# Antibody Fv designs against an ASCH domain-containing protein

The target is an ASCH domain-containing protein from Fibrobacteraceae.

Target sequence: MKTLTLSLKKQWFDKIKSGEKKEEYRENSEYWQRRLYRSMDANDAEFKNFDRLVFTLGYPNAGDKERRLVFKNPRIRIGTGRPEWGAEPGKQYFVITWED

Starting Fv, numbered sequentially along each chain: VH: QVQLQQPGAELVMPGASVKLSCKASGYTFTDYDMHWVKQRPGEGLEWIGEIDPEDGDTNDNQKFKGKATLTVDKSSSTAYMQLSSLTSEDSAVYYCARNKNEGHELRPMAYWGQGTSVTVSS VL: DIQMTQSPSSLSASLGGKVTITCKASQDIIGLLAWYQHKPGKGPRLLIHYASTLQPGIPSRFSGSGSGRDYSFSISNLEPVDIATYYCLQFLEGLTFGAGTKLELK

A model of the two together, with the target as the first chain:
């Protein structure tokens, strides 16, 4: 099992927890490329295959369920996001979605 | 330009309480989490907890529940940690440290105060 | 809780030399590891985040690597200003520092 763990500011954590926000954004930076890509070959670029997505509010201790949201089968694409969910208009992100 | 100003030293009596301050400047105080870290003489660093200055919500290391209480004063951009029921085990340097954000993600502590040396006299 | 085993606890090295410090986590921490420099009388200084990414203003003679449970930190071309204690930090679940490595000059 391969887990993608992402920390969040409370504002966005709460919107995901309520079911309002259905995608999350990360900068298309070298760091996130390293976290998310299995291969960056221009002819064979491929994202890592994660089975589980965990959002954390801050750095909760193990077993703190109130500060964790757990989802299945995250998917990653490059695209723009929704301003009401914290994306800058027109800016490209790693867009992360998940199964409920 | 981010600065976290802490008093240099506190001398306190066993059984008393002390309230340590961390005055922030150079940024919007409520935009970032504040952490506290303990270091006993000759020992390593130990995380105490974190506080969100916007609403005062805390996430504490379970080891420090009942010992350390984290608060903020938004109007003065100051974070506080109260240590209660002081013993010699509480003699240490205490740091405040601000996180760094990357978009929506919280990064760990990036800016640190100079630390306050607390001495619990016998 | 995630335990961090940092090695060695101290080491002695010559100017211009290279040192390597390791941290081993009790479980996979998926690269969520930072390295700090700590000098007496000052707050710790963040050097590297996410195992290998240098903070702005940190010289390239500092480097980090690793994945899973096993992480390494190196300083090449040692300078007198590098005399300090170095700590790893895991930030997957809670925050746990390694015990530290004191670097001394031969």
């Amino acid at each position: 099992m391969k887990t993608l763990t992402l920390s969040l500011k409370k504002q966005w954590f709460d919107k995901i927890k309520s079911g309002e926000k259905k995608e999350e954004y990360r900068e298309n930076s070298e760091y996130w490329q390293r976290r998310l890509y299995r291969s960056m070959d221009a002819n064979d670029a491929e994202f890592k295959n994660f089975d589980r997505l965990v959002f954390t509010l801050g750095y909760p201790n193990a077993g703190d369920k109130e500060r964790r949201l757990v989802f299945k089968n995250p998917r990653i694409r490059i695209g723009t996001g929704r301003p009401e969910w914290g994306a800058e208009p027109g800016k490209q992100y790693f867009v992360i979605t998940w199964e409920d | 330009q981010v600065q976290l100003q802490q008093p240099g030293a506190e001398l306190v009596m066993p059984g008393a309480s002390v309230k340590l301050s961390c005055k922030a400047s150079g940024y919007t105080f409520t935009d970032y989490d504040m952490h506290w870290v303990k270091q006993r003489p000759g020992e390593g660093l130990e995380w105490i907890g974190e506080i969100d200055p916007e609403d005062g919500d805390t996430n504490d290391n379970q080891k420090f529940k009942g010992k350390a209480t984290l608060t903020v004063d938004k109007s003065s951009s100051t974070a506080y940690m109260q240590l209660s029921s002081l013993t010699s085990e509480d003699s240490a340097v205490y740091y405040c440290a601000r996180n760094k954000n990357e978009g929506h993600e919280l990064r760990p502590m990036a800016y640190w105060g100079q630390g306050t040396s607390v001495t619990v006299s016998s | 809780d995630i335990q961090m085993t940092q090695s060695p606890s101290s080491l002695s090295a010559s100017l211009g030399g290279k040192v390597t410090i390791t941290c081993k986590a009790s479980q996979d921490i998926i690269g969520l590891l930072a390295w700090y420099q700590h000098k007496p009388g000052k707050g710790p200084r963040l050097l590297i985040h996410y195992a290998s990414t240098l903070q702005p203003g940190i010289p390239s003679r500092f480097s980090g690597s690793g994945s899973g449970r096993d992480y390494s930190f190196s300083i090449s071309n040692l300078e007198p200003v590098d005399i300090a204690t170095y700590y790893c930090l895991q930030f997957l679940e809670g925050l746990t520092f390694g015990a530290g490595t004191k670097l001394e000059l031969k």

All structures and outcomes here are computed predictions about the interface, and none has been checked by experiment.

## 1. Heavy D55Y

Heavy Asp55, in CDR-H2, forms a salt bridge with target Lys10. Replacing it with tyrosine brings a predicted gain, and this design becomes the parent, the running best against which new designs are compared. The ring packs against target Lys10 and Gln11, suggesting that covering these long side chains is worth more here than pairing a charge.

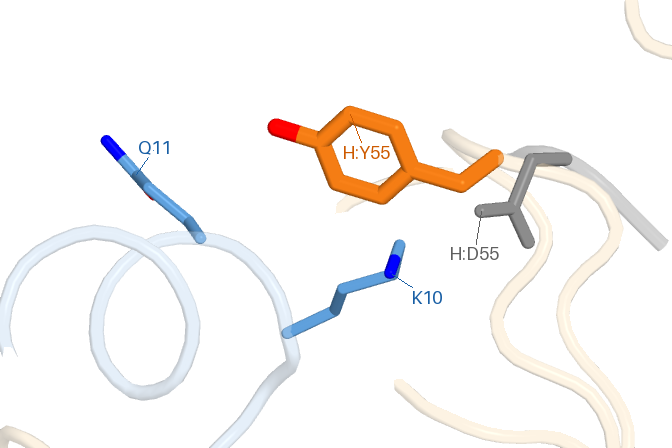
Heavy D55Y beside target Lys10 and Gln11, with the old side chain gray, the new one orange and target residues blue. Each close-up shows one of several predicted models, with close polar atoms joined by dashes; the discussion ignores those that don't recur across predictions.

## 2. Heavy D52E + L106S

Heavy Asp52 (CDR-H2) pairs with target Lys9, while heavy Leu106 (CDR-H3) rests against target Ser7, Leu8, Lys9 and Tyr59. The predicted loss is large. Serine keeps the backbone hydrogen bonds but gives up the packing, and the longer glutamate leaves Lys9 for target Lys10. Either change could be responsible.

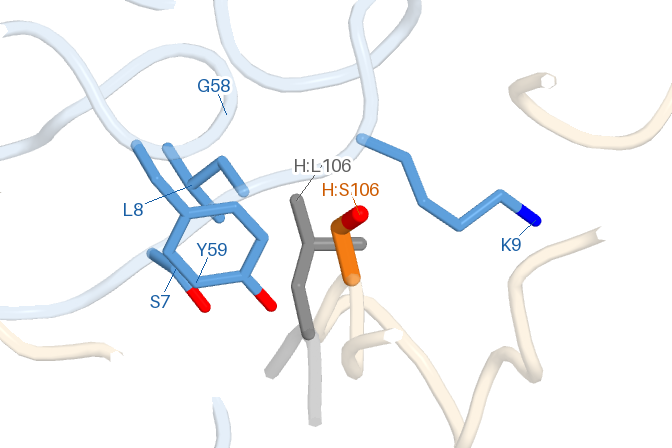
Heavy L106S with target Ser7, Leu8, Lys9, Gly58 and Tyr59.

## 3. Heavy D33E

Heavy Asp33, in CDR-H1, also forms a salt bridge with target Lys9. Lengthening it by one methylene causes a large predicted loss. The glutamate finds no stable partner, and heavy Asp52 loses its own bridge to Lys9. The extra length probably disturbs the arrangement around the lysine.

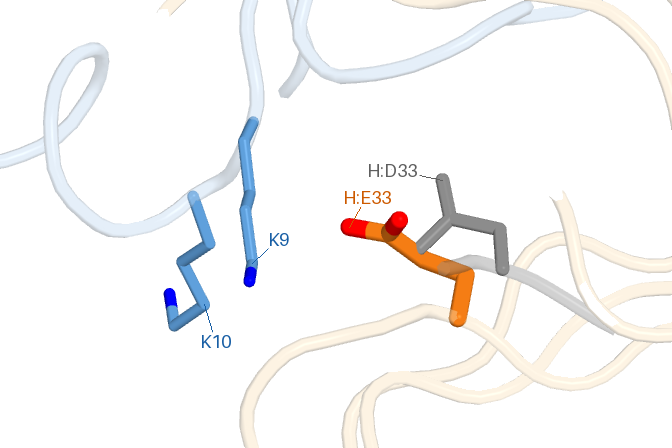
Heavy D33E near target Lys9 and Lys10.

## 4. Light Y50A

Light Tyr50, in CDR-L2, lies against target Tyr31. With alanine the prediction is essentially unchanged, and the parent stays. The methyl group still reaches Tyr31, so a large ring appears dispensable here.

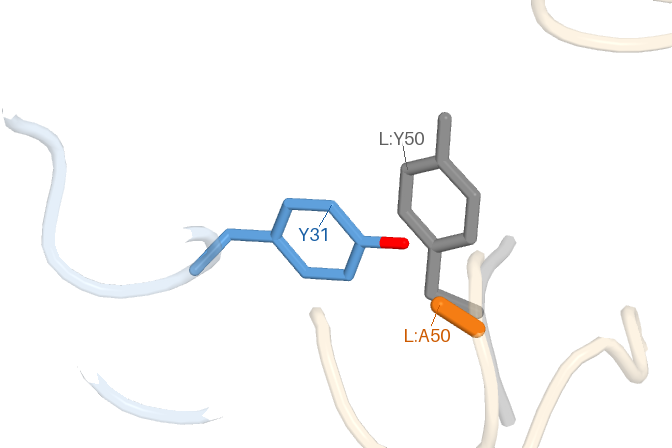
Light Y50A beside target Tyr31.

## 5. Heavy N59T + light E93D

Heavy Asn59 (CDR-H2) hydrogen-bonds to the backbone of target Tyr59 and touches target Arg67. Light Glu93 (CDR-L3) contacts target Ala62 and pairs with target Arg68. Together the replacements give a large predicted loss. Threonine bonds to Arg67 instead of the backbone, while aspartate keeps the salt bridge but misses Ala62. Shorter reach at either position may be the cause.

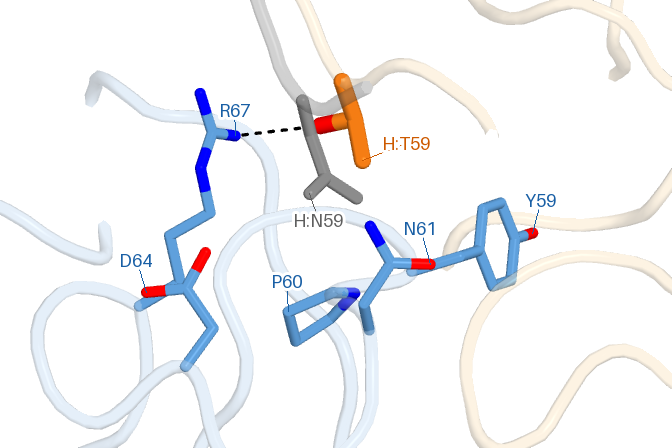
Heavy N59T with target Tyr59, Pro60, Asn61, Asp64 and Arg67.

## 6. Heavy L106I + light E93M

Heavy Leu106 sits against target Ser7 through Lys9 and Tyr59, and light Glu93 meets target Ala62 and Arg68. A predicted loss follows. Isoleucine no longer packs against Ser7, and methionine retains Ala62 but cannot form a salt bridge. Altered branching, the missing charge or both may contribute.

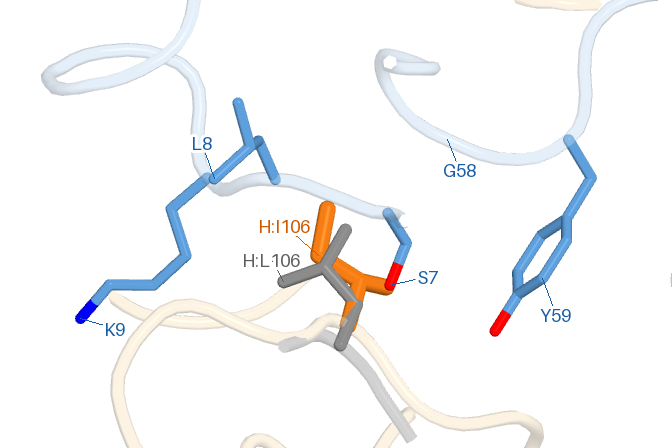
Heavy L106I among target Ser7, Leu8, Lys9, Gly58 and Tyr59.

## 7. Heavy D52E + light F91I

Heavy Asp52 bridges to target Lys9, and light Phe91 (CDR-L3) leans on target Tyr59. This design shows a large predicted loss. Isoleucine still touches Tyr59, but glutamate again shifts to target Lys10, and heavy Asp33 also releases Lys9. The resemblance to design 2 points to D52E, although that replacement is not tested alone.

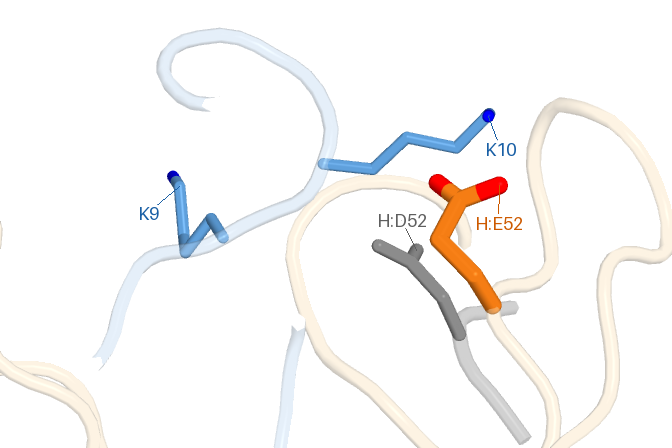
Heavy D52E beside target Lys9 and Lys10.

## 8. Heavy E102D

Heavy Glu102, in CDR-H3, hydrogen-bonds to target Ser29 and Trp32. Shortening it leads to a predicted loss. Aspartate carries the same charge but makes no lasting contact, presumably because its carboxylate falls short of those partners.

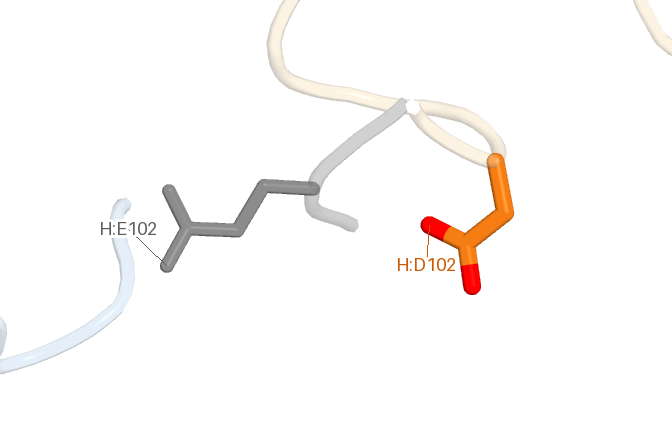
Heavy E102D, with the parent laid onto the new pose and no target residue near enough to draw.

## 9. Heavy E105Y + L106V

In CDR-H3, heavy Glu105 hydrogen-bonds to target Ser7, pairs with target Arg26 and touches target Trp32. Heavy Leu106 packs alongside, against target Ser7 through Lys9 and Tyr59. The result is a large predicted loss, and the Fv cannot be placed reliably, so its new contacts are unknown. Exchanging an acid for a bulky ring while shrinking its neighbor may spoil the loop's fit.

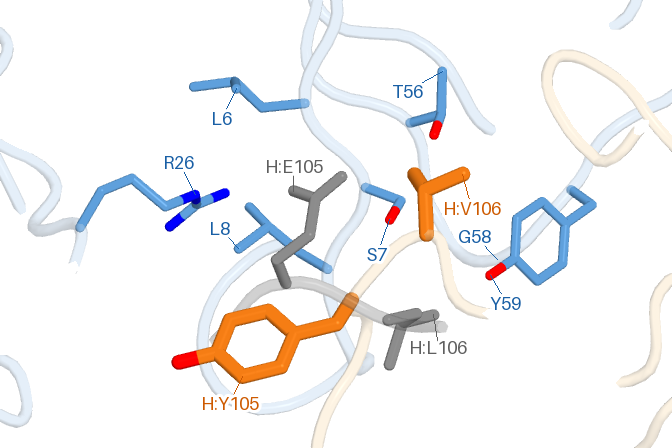
Heavy E105Y + L106V laid onto the parent's pose, near target Ser7, Leu8, Arg26 and Tyr59.

## 10. Heavy E105L + light L92N

Heavy Glu105 engages target Ser7, Arg26 and Trp32, while light Leu92 (CDR-L3) touches target Thr5. The pair produces a large predicted loss, with no trustworthy model of the complex. Like design 9, it removes the carboxylate at heavy 105, which suggests that this group matters, though the accompanying replacements may share the blame.

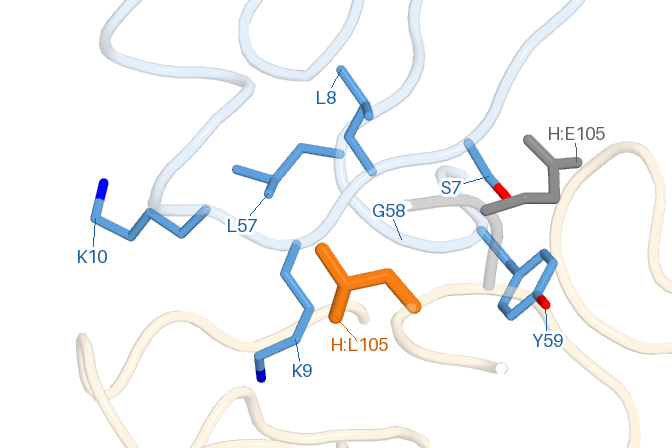
Heavy E105L laid onto the parent's pose, near target Ser7 through Lys10 and Leu57 through Tyr59.

## 11. Heavy Y55M + N59W

Heavy Tyr55 covers target Lys10 and Gln11, and heavy Asn59 meets the backbone of target Tyr59 as well as target Arg67. A large predicted loss results. Methionine reaches only Lys10. Tryptophan packs against target Leu57 and Arg67 but gives up the backbone bond. Heavy His35 also loses touch with target Tyr59, so the indole's bulk may be displacing nearby contacts.

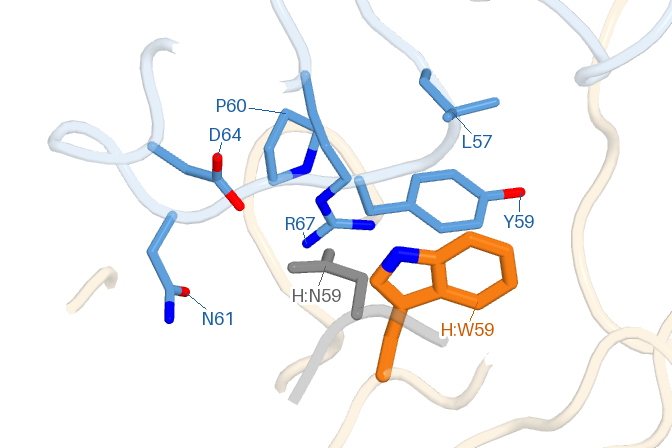
Heavy N59W with target Leu57, Tyr59, Pro60 and Arg67.

## 12. Heavy Y55F + light E93N

Heavy Tyr55 contacts target Lys10 and Gln11, and light Glu93 contacts target Ala62 and Arg68. These replacements amount to a predicted loss. Phenylalanine, lacking the hydroxyl, keeps only Lys10. Asparagine leaves Ala62 and offers Arg68 a hydrogen bond in place of a salt bridge. Both changes plausibly cost something.

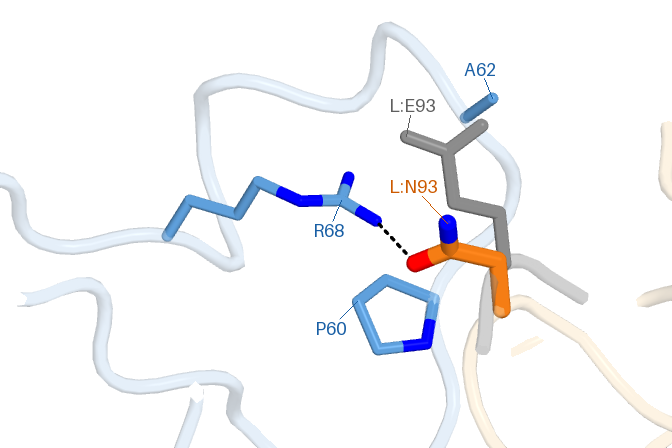
Light E93N with target Pro60, Ala62 and Arg68.

## 13. Heavy N101E + light L95P

Heavy Asn101 (CDR-H3) only grazes target Lys9, and light Leu95 (CDR-L3) rests on target Tyr59. The outcome is a predicted loss. Proline maintains the Tyr59 contact. Glutamate forms a salt bridge with Lys9, but heavy Asp33 and Asp52 lose theirs, so the added acid seems to compete for a lysine that already has partners.

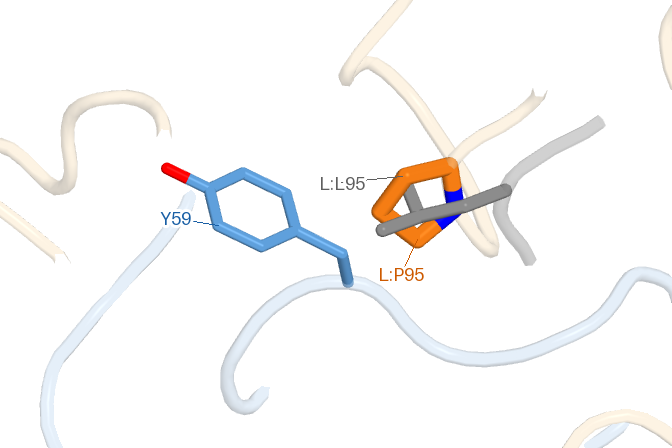
Light L95P beside target Tyr59.

## 14. Heavy D33N + N99D

Heavy Asp33 pairs with target Lys9, whereas heavy Asn99 (CDR-H3) has no persistent target contact. The design yields a predicted gain and becomes the parent. Heavy Asn33 merely brushes Lys9, and heavy Asp99 still lacks a target partner, so their own contacts do not explain the result. Nearby, heavy Asp52 now also packs against Lys9, and the backbone of heavy Thr30 bonds to it. Asparagine, close to aspartate in size, may preserve a geometry that glutamate upsets.

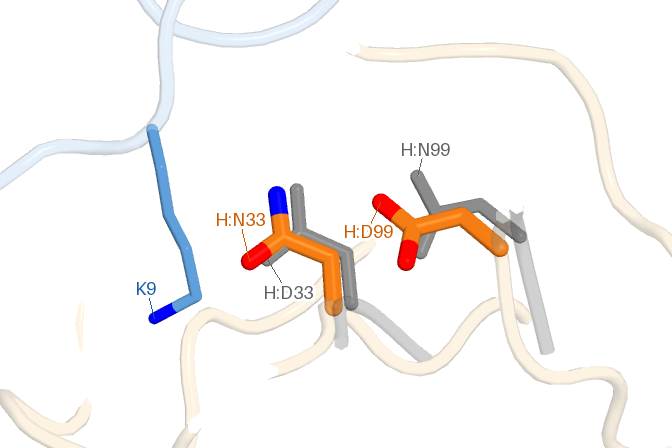
Heavy D33N + N99D with target Lys9.

## 15. Heavy H104S + light Y50H

Heavy His104 (CDR-H3) hydrogen-bonds to target Glu24 and contacts target Trp12, Tyr25, Arg26, Trp85 and Gly86. Light Tyr50 touches target Tyr31. A predicted gain makes this design the parent. Serine keeps only Trp12 and the bond to Glu24, light His50 stays on Tyr31, and heavy Arg107 acquires a salt bridge with target Glu27. The smaller residue may let CDR-H3 settle differently, but the credit cannot be divided between the replacements.

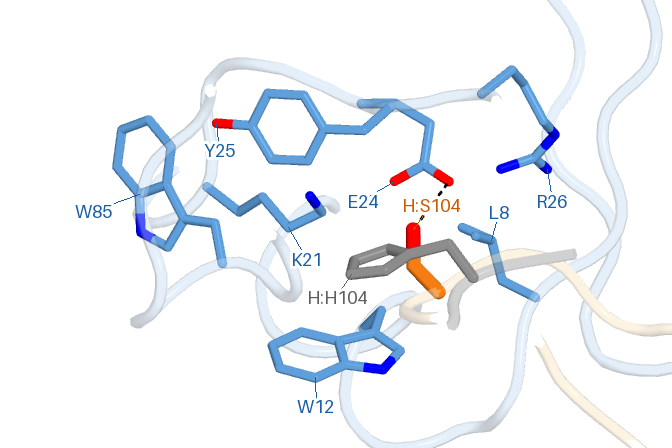
Heavy H104S near target Trp12, Glu24, Tyr25, Arg26 and Trp85.

## 16. Heavy N59R + light I30Y

Heavy Asn59 now nestles against target Tyr59, Pro60 and Arg67. Light Ile30 (CDR-L1) touches target Arg35 and bonds through its backbone to target Tyr31. There is a large predicted loss, and no dependable placement emerges from which to read contacts. Arginine might repel Arg67, and either larger side chain might crowd the interface.

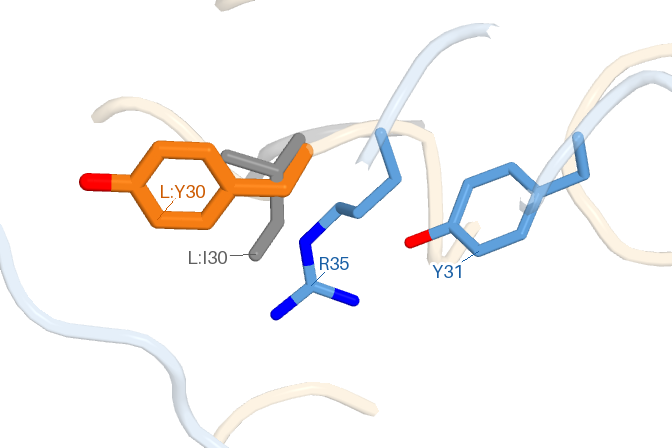
Light I30Y laid onto the parent's pose, beside target Tyr31 and Arg35.

## What the target wants from a binder

Design 15 is the best overall, with a confidently modelled interface and a large predicted gain over the start. It carries heavy D33N + D55Y + N99D + H104S and light Y50H.

Final Fv: VH: QVQLQQPGAELVMPGASVKLSCKASGYTFTDYNMHWVKQRPGEGLEWIGEIDPEYGDTNDNQKFKGKATLTVDKSSSTAYMQLSSLTSEDSAVYYCARDKNEGSELRPMAYWGQGTSVTVSS VL: DIQMTQSPSSLSASLGGKVTITCKASQDIIGLLAWYQHKPGKGPRLLIHHASTLQPGIPSRFSGSGSGRDYSFSISNLEPVDIATYYCLQFLEGLTFGAGTKLELK

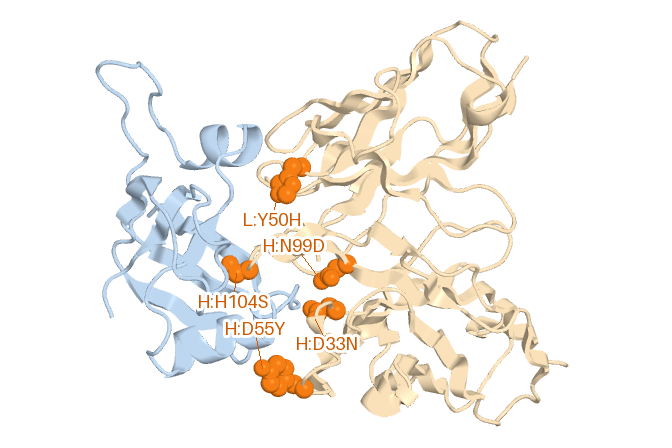
The final complex, with the target pale blue, the binder pale orange and side chains that differ from the start as orange spheres.

Around target Lys9, the predictions favor precise placement over added charge. Heavy 52 is best kept as aspartate, since every design that breaks its salt bridge shows a predicted loss. Heavy 33 suits a short side chain, which can be neutral, at least alongside heavy Asp99. Next door, tyrosine is favored at heavy 55 to cover target Lys10 and Gln11.

Target Tyr59 is the other hub. Heavy His35 and Leu106 and light Phe91 and Leu95 pack around it, while heavy Glu50 and light Gly94 bond to its backbone. The predictions favor keeping leucine at heavy 106, asparagine at heavy 59, and glutamate at heavy 102, heavy 105 and light 93, although of these only heavy 102 is tested alone. A small hydrogen-bonding residue at heavy 104 appears sufficient for target Glu24, and light 50 tolerates several sizes.

The predictions argue against adding a competing acid near target Lys9, placing bulk at heavy 59, and treating aspartate and glutamate as interchangeable: every design containing that exchange, in either direction, shows a predicted loss.